Q: The target is cytochrome c5 from Nitrincola, possibly a single domain of it: MKKIIAPLSFVLLFGSHAVFADAEIEAIVDRHCQACHDSGLAGAPKMDDADNWAPRLASGIDAMTQTVISGKGAMPPKGTCFSCTDEQLKAAVEVMVQRLK

The starting minibinder is: MSPKTRAAQTAYDRLKKKGFSDKEIGFVLSIFLQLANEVEDAVELLAKLTGKLSKEERDRIKEKIMSKIVDELVKIAVELQ

Modelled complex:
């Protein structure tokens, strides 16, 4: 009989990496996004205004991420996080979506 | 409201009254946010090293410094107009 032991070790390794990403991405949102999106500066969609976000949510995470990368109106390119990778900005958009009321 | 958010609001309102477009204000705010993040990091480091600053004291220091940064950036933006 062959014993299947390798899958259990593989699962344990994946569990630890998600924790690091959450804390770092929360900090990016706090440092670069929250000042405008909490108060609605210059037409920024407020995080407590789910109706204003609905068309953006319908466009999808990737489309919203591209808008952050390129900038729009008063929102600067990359939301001012010029050191952020595209993957970090996508994760920041996902955090913003999770914070919506 | 954080000191950074309050200072950003003040900068927007003052530049808007001076006739700047939202796009122009966005560029000024990007500069402000870079500086404000450095101020936050410095004040938090000072609190960590001394063990003496309450959250209220840290926020008061941040707001004072950020208010001065806003004053200077608004002056520069007007001079370059």
């Amino acid at each position: 009989m062959k014993k299947i032991i390798a899958p259990l070790s593989f699962v344990l390794l994946f569990g630890s990496h998600a924790v690091f990403a959450d804390a770092e991405i929360e900090a990016i949102v706090d440092r670069h996004c929250q000042a405008c999106h909490d108060s609605g500066l210059a037409g920024a969609p407020k995080m407590d205004d789910a109706d204003n976000w609905a068309p953006r949510l319908a466009s999808g995470i990737d489309a919203m991420t591209q808008t952050v990368i390129s900038g729009k109106g008063a929102m600067p390119p990359k939301g001012t996080c010029f050191s952020c990778t595209d993957e970090q900005l996508k994760a920041a958009v996902e955090v913003m979506v999770q914070r919506l009321k | 409201m954080s000191p950074k958010t309050r200072a950003a609001q003040t900068a927007y309102d003052r530049l808007k009254k001076k006739g700047f477009s939202d796009k122009e204000i966005g560029f000024v705010l990007s500069i402000f946010l870079q500086l404000a993040n450095e101020v936050e990091d410095a004040v938090e480091l000072l609190a960590k090293l001394t063990g003496k600053l309450s959250k209220e004291e840290r926020d008061r220091i941040k707001e004072k410094i950020m208010s001065k940064i806003v004053d200077e950036l608004v002056k520069i933006a007007v001079e370059l107009q």

A: Every structure and binding outcome here is computed, and none is measured.

Q: The first mutant swaps Q to N at position 34, in the binder's second helix, where glutamine only grazes the target's F82. What happens?

A: It ranks better and becomes the parent. N34 hydrogen-bonds to the backbone of the target's T80, and the binder's S30 picks up contact with F82. Being one carbon shorter probably puts the amide at a suitable distance from that loop.

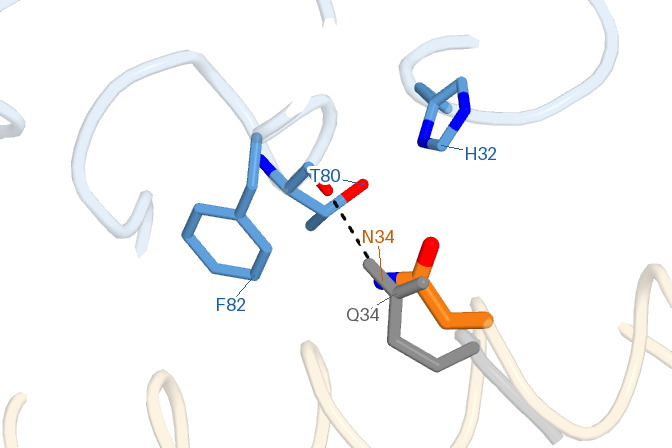
The Q to N swap at binder position 34 near the target's H32, T80 and F82, with the old side chain gray, the new one orange and target residues blue. In every panel, a dashed line is a polar contact in that particular model; the text goes by what most predictions agree on, which may be fewer bonds.

Q: What about K to R at position 62, in the third helix? The lysine has no lasting contact with the target.

A: The ranking holds level, so the parent stays. Arginine finds no steady partner either, and it preserves the positive charge.

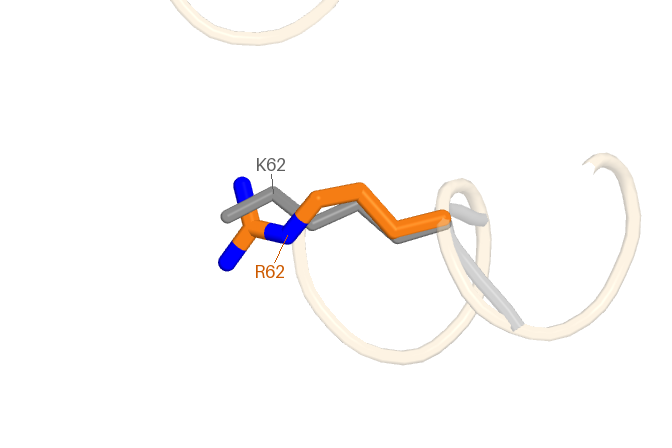
The K to R swap at binder position 62, with no target residue near enough to draw.

Q: The binder's S30, in the second helix, rests against the target's P76, T80 and F82. How does S to V at position 30 fare?

A: Computed binding goes down. Valine touches the same three residues. Proline and phenylalanine might seem to invite a hydrophobic partner, but a branched side chain may be too bulky here.

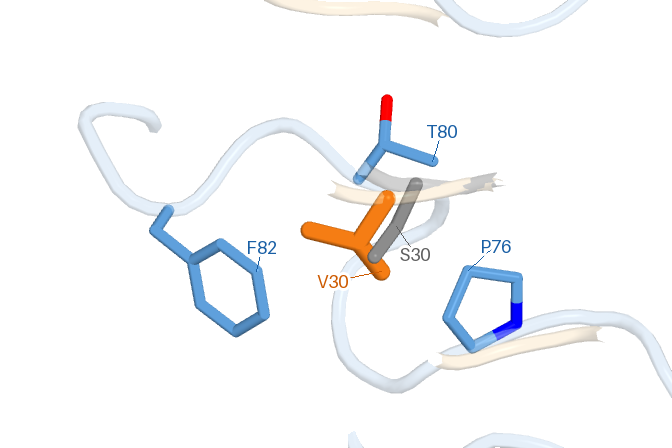
The S to V swap at binder position 30, with the target's P76, T80 and F82.

Q: Further along that helix, N37 lies against the target's R31 and hydrogen-bonds to its backbone. What does N to S at position 37 do?

A: That is a predicted loss. Serine still touches R31, but the hydrogen bond disappears, probably because the side chain is too short. A new salt bridge from the binder's E38 to R31 does not make up the difference.

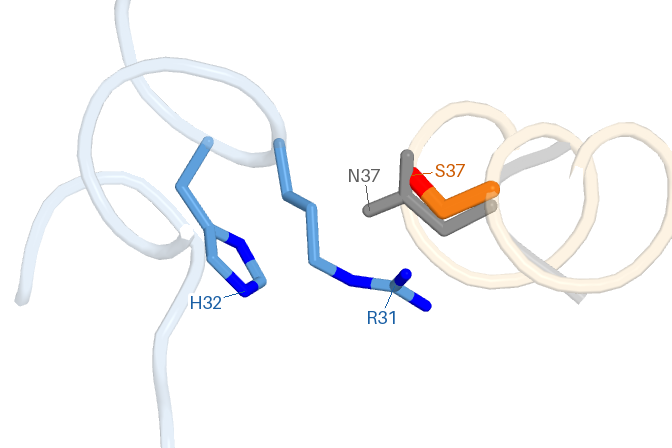
The N to S swap at binder position 37, with the target's R31 and H32.

Q: And D to K at position 22? This second-helix aspartate sits against the target's A74.

A: The mutant ranks about the same and is set aside. Lysine just brushes the target's A42 and A74. Neither alanine is charged, which may be why reversing the charge matters little.

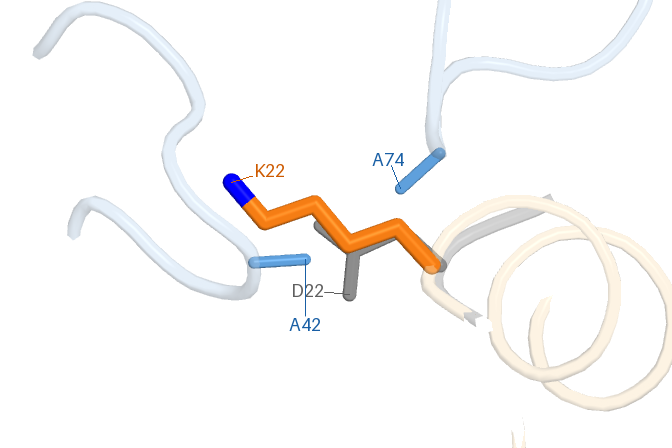
The D to K swap at binder position 22, with the target's A42 and A74.

Q: The binder's L29, in the same helix, hardly reaches the target's L41. What comes of L to W at position 29?

A: Predicted binding is essentially unchanged, and leucine stays. Tryptophan spreads across the target's C36, L41, A42 and A74, while the binder's Y12 loses contact with L41. The ring may simply trade one contact for others, so touching more residues need not improve a design.

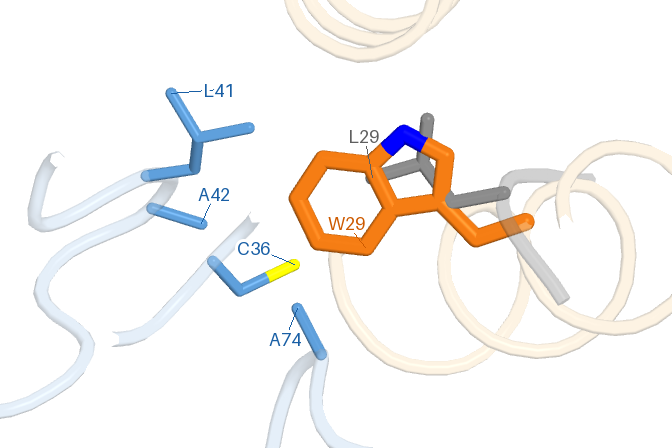
The L to W swap at binder position 29, with the target's C36, L41, A42 and A74.

Q: In the first helix, T5 lightly touches the target's A35 and S39. What about T to R at position 5?

A: It ranks lower. Arginine lies against the target's A35 and D38, forming a salt bridge with the latter, and the binder's L33 gains contact with A35. However, the binder's S30 loses F82. Fitting in the long side chain may shift the binder at a cost the salt bridge cannot repay.

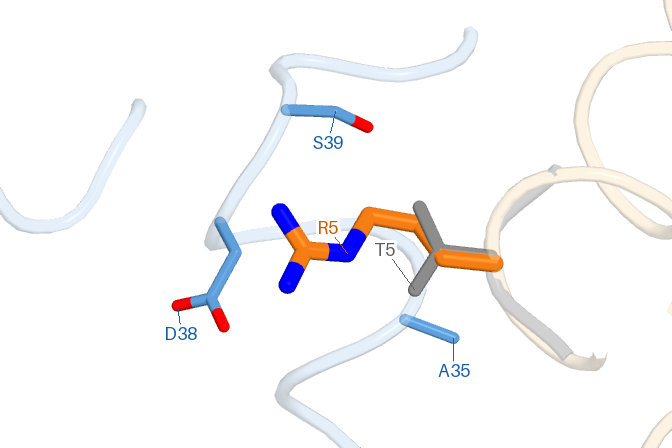
The T to R swap at binder position 5, with the target's A35, D38 and S39.

Q: Y12, also in the first helix, covers the target's L41 and A42. How does Y to R at position 12 compare?

A: This swap is expected to reduce affinity. Arginine reaches both residues, but the binder's S30 again loses the target's F82. An aromatic ring probably suits this nonpolar patch better than a flexible, charged chain.

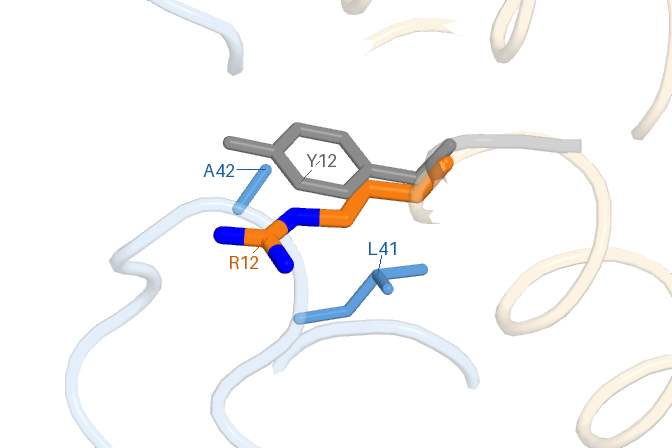
The Y to R swap at binder position 12, with the target's L41 and A42.

Q: Now take K to R at position 4 with S to T at position 30. K4, in the first helix, hydrogen-bonds to the backbone of the target's R31, and S30 meets P76, T80 and F82.

A: The pair ranks worse. R4 bonds to the backbone of the target's D30 instead and lies against R31, bringing like charges together. T30 keeps serine's contacts but is branched like valine. Either repulsion or crowding could be responsible, and this mutant cannot separate them.

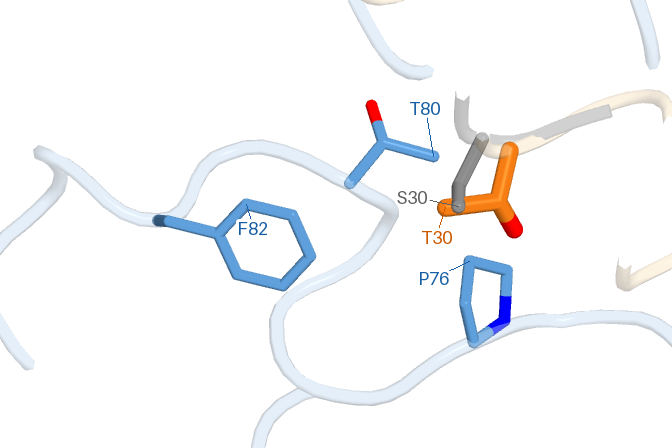
The S to T swap at binder position 30, with the target's P76, T80 and F82.

Q: What about K to M at position 4 alone, replacing the lysine that bonds to the target's R31 backbone?

A: Computed binding drops. Methionine makes only glancing contact with R31. It has similar reach but no amino group to donate a hydrogen bond, which likely explains the loss.

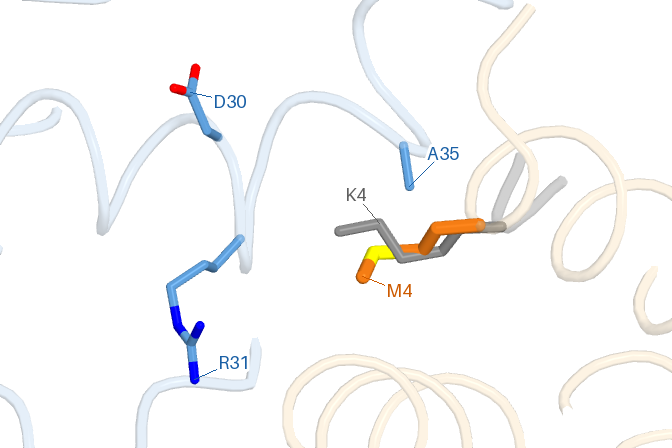
The K to M swap at binder position 4, with the target's D30, R31 and A35.

Q: Suppose T to E at position 5 comes with N to I at position 34. T5 skims the target's A35 and S39, while N34 bonds to the T80 backbone.

A: The predicted loss is large. The binder has no reliable modelled placement, so new contacts cannot be read. Isoleucine's side chain cannot make asparagine's hydrogen bond, and glutamate could be repelled by the target's D38, but neither swap can be singled out.

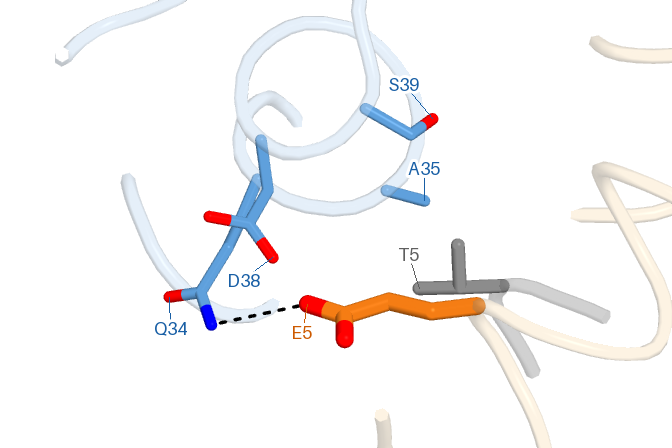
The T to E swap at binder position 5, with the target's Q34, A35, D38 and S39.

Q: How about N to W at position 37, where asparagine both touches the target's R31 and bonds to its backbone?

A: The mutant ranks lower, and how it would sit on the target is uncertain. Contacts therefore offer no explanation, though a bulky ring seems unlikely to reproduce a small amide's hydrogen bond.

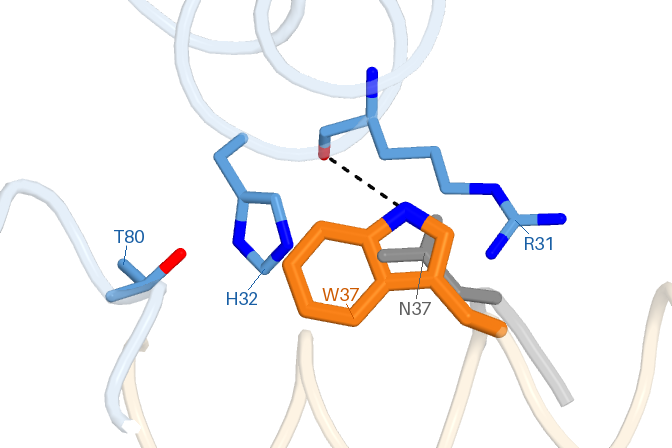
The N to W swap at binder position 37, with the target's R31, H32 and T80.

Q: Consider S to A at position 30 with L to I at position 33, both in the second helix. S30 meets the target's P76, T80 and F82, and L33 grazes A35 and T80.

A: Together they give a large predicted gain, and this mutant becomes the parent. A30 keeps all three contacts, while I33 settles against T80. Alanine is small, nonpolar and favorable in helices, and isoleucine's shape may fit the loop more closely. Neither swap appears alone, so the credit belongs to the pair.

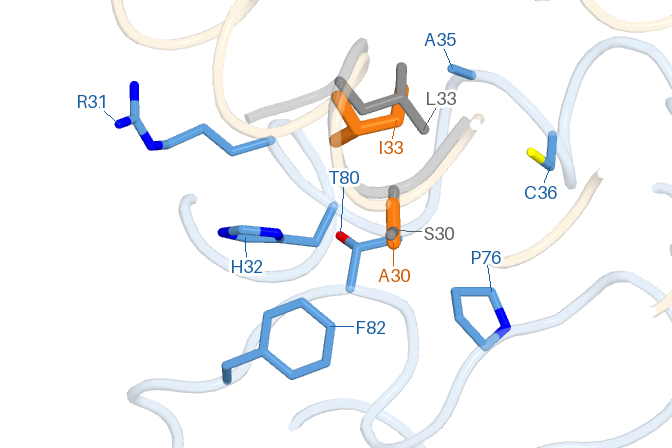
The S to A and L to I swaps at binder positions 30 and 33, with the target's R31, H32, A35, C36, P76, T80 and F82.

Q: What does L to E at position 49 do? This second-helix leucine makes no consistent contact with the target.

A: Computed binding barely moves, and the parent is kept. Glutamate also stays clear of the target, so its charge presumably has little to act on.

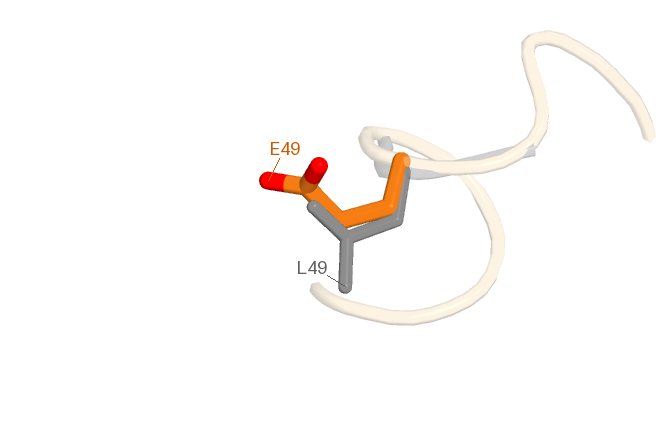
The L to E swap at binder position 49, with no target residue near enough to draw.

Q: And N to Q at both positions 34 and 37? These asparagines bond to the target's backbone at T80 and R31, respectively.

A: That ranks far worse, with no dependable bound arrangement. Glutamine keeps the amide but adds a carbon, which may spoil the hydrogen-bond geometry. This agrees with the earlier preference for asparagine at position 34, although each swap's share is unknown.

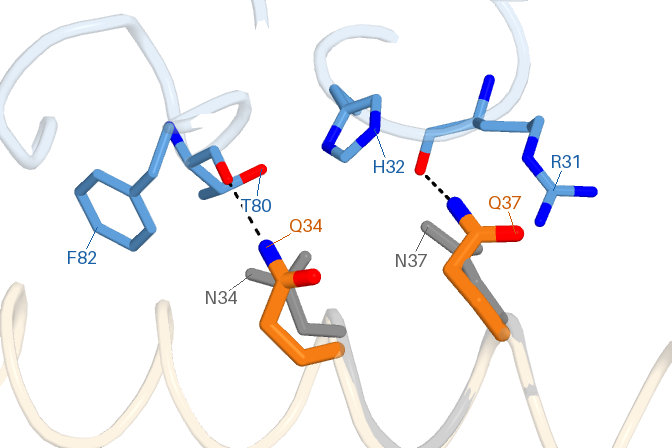
The N to Q swaps at binder positions 34 and 37, with the target's R31, H32, T80 and F82.

Q: In the current parent, T5 rests on the target's A35. What about T to S at position 5?

A: The swap is expected to enhance affinity, and it is carried forward. Serine hydrogen-bonds to the backbone of A35. Shedding threonine's methyl group may let the hydroxyl approach at a better angle.

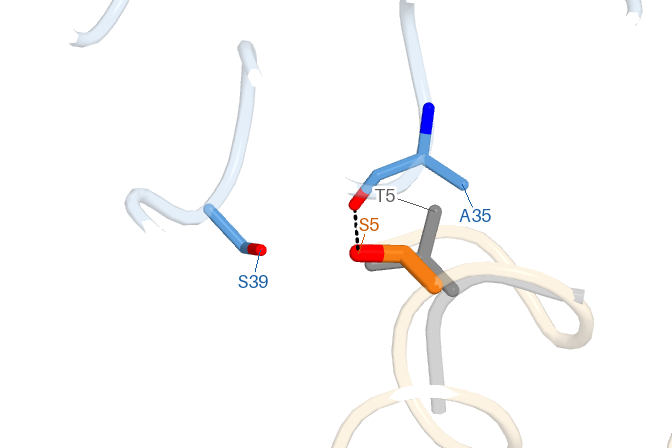
The T to S swap at binder position 5, with the target's A35 and S39.

Q: Which design ranks highest overall?

A: That last mutant, which ranks far better than the start and has a confidently predicted interface. It carries T to S at position 5, S to A at 30, L to I at 33 and Q to N at 34.

Its sequence is: MSPKSRAAQTAYDRLKKKGFSDKEIGFVLAIFINLANEVEDAVELLAKLTGKLSKEERDRIKEKIMSKIVDELVKIAVELQ

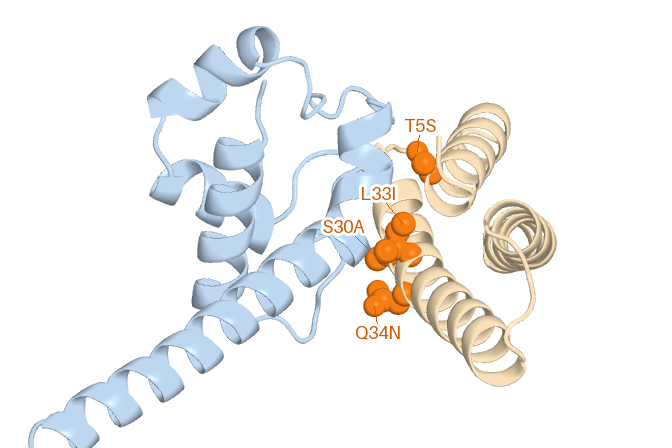
The whole final complex, with the target pale blue, the binder pale orange and side chains that differ from the start as orange spheres.

Q: What does this target want from a binder?

A: The predictions favor polar side chains of the right length to hydrogen-bond with its backbone. On the binder, that means lysine at 4 and asparagine at 37 for the target's R31, serine at 5 for A35, and asparagine at 34 for T80.

They also favor compact packing, with the binder's A30 and I33 as a pair against the loop bearing P76, T80 and F82, and aromatic Y12 over the target's L41 and A42. The binder's Q9 touches that same leucine and its D41 forms a salt bridge with the target's R31, though neither position is varied here.

The predictions argue against branched side chains at binder position 30, arginine at 5 or 12, and replacing K4 or either interface asparagine. The swaps at 22, 29, 49 and 62 make little difference. Added bulk or an extra salt bridge appears to be worth less here than a close fit and well-placed backbone hydrogen bonds.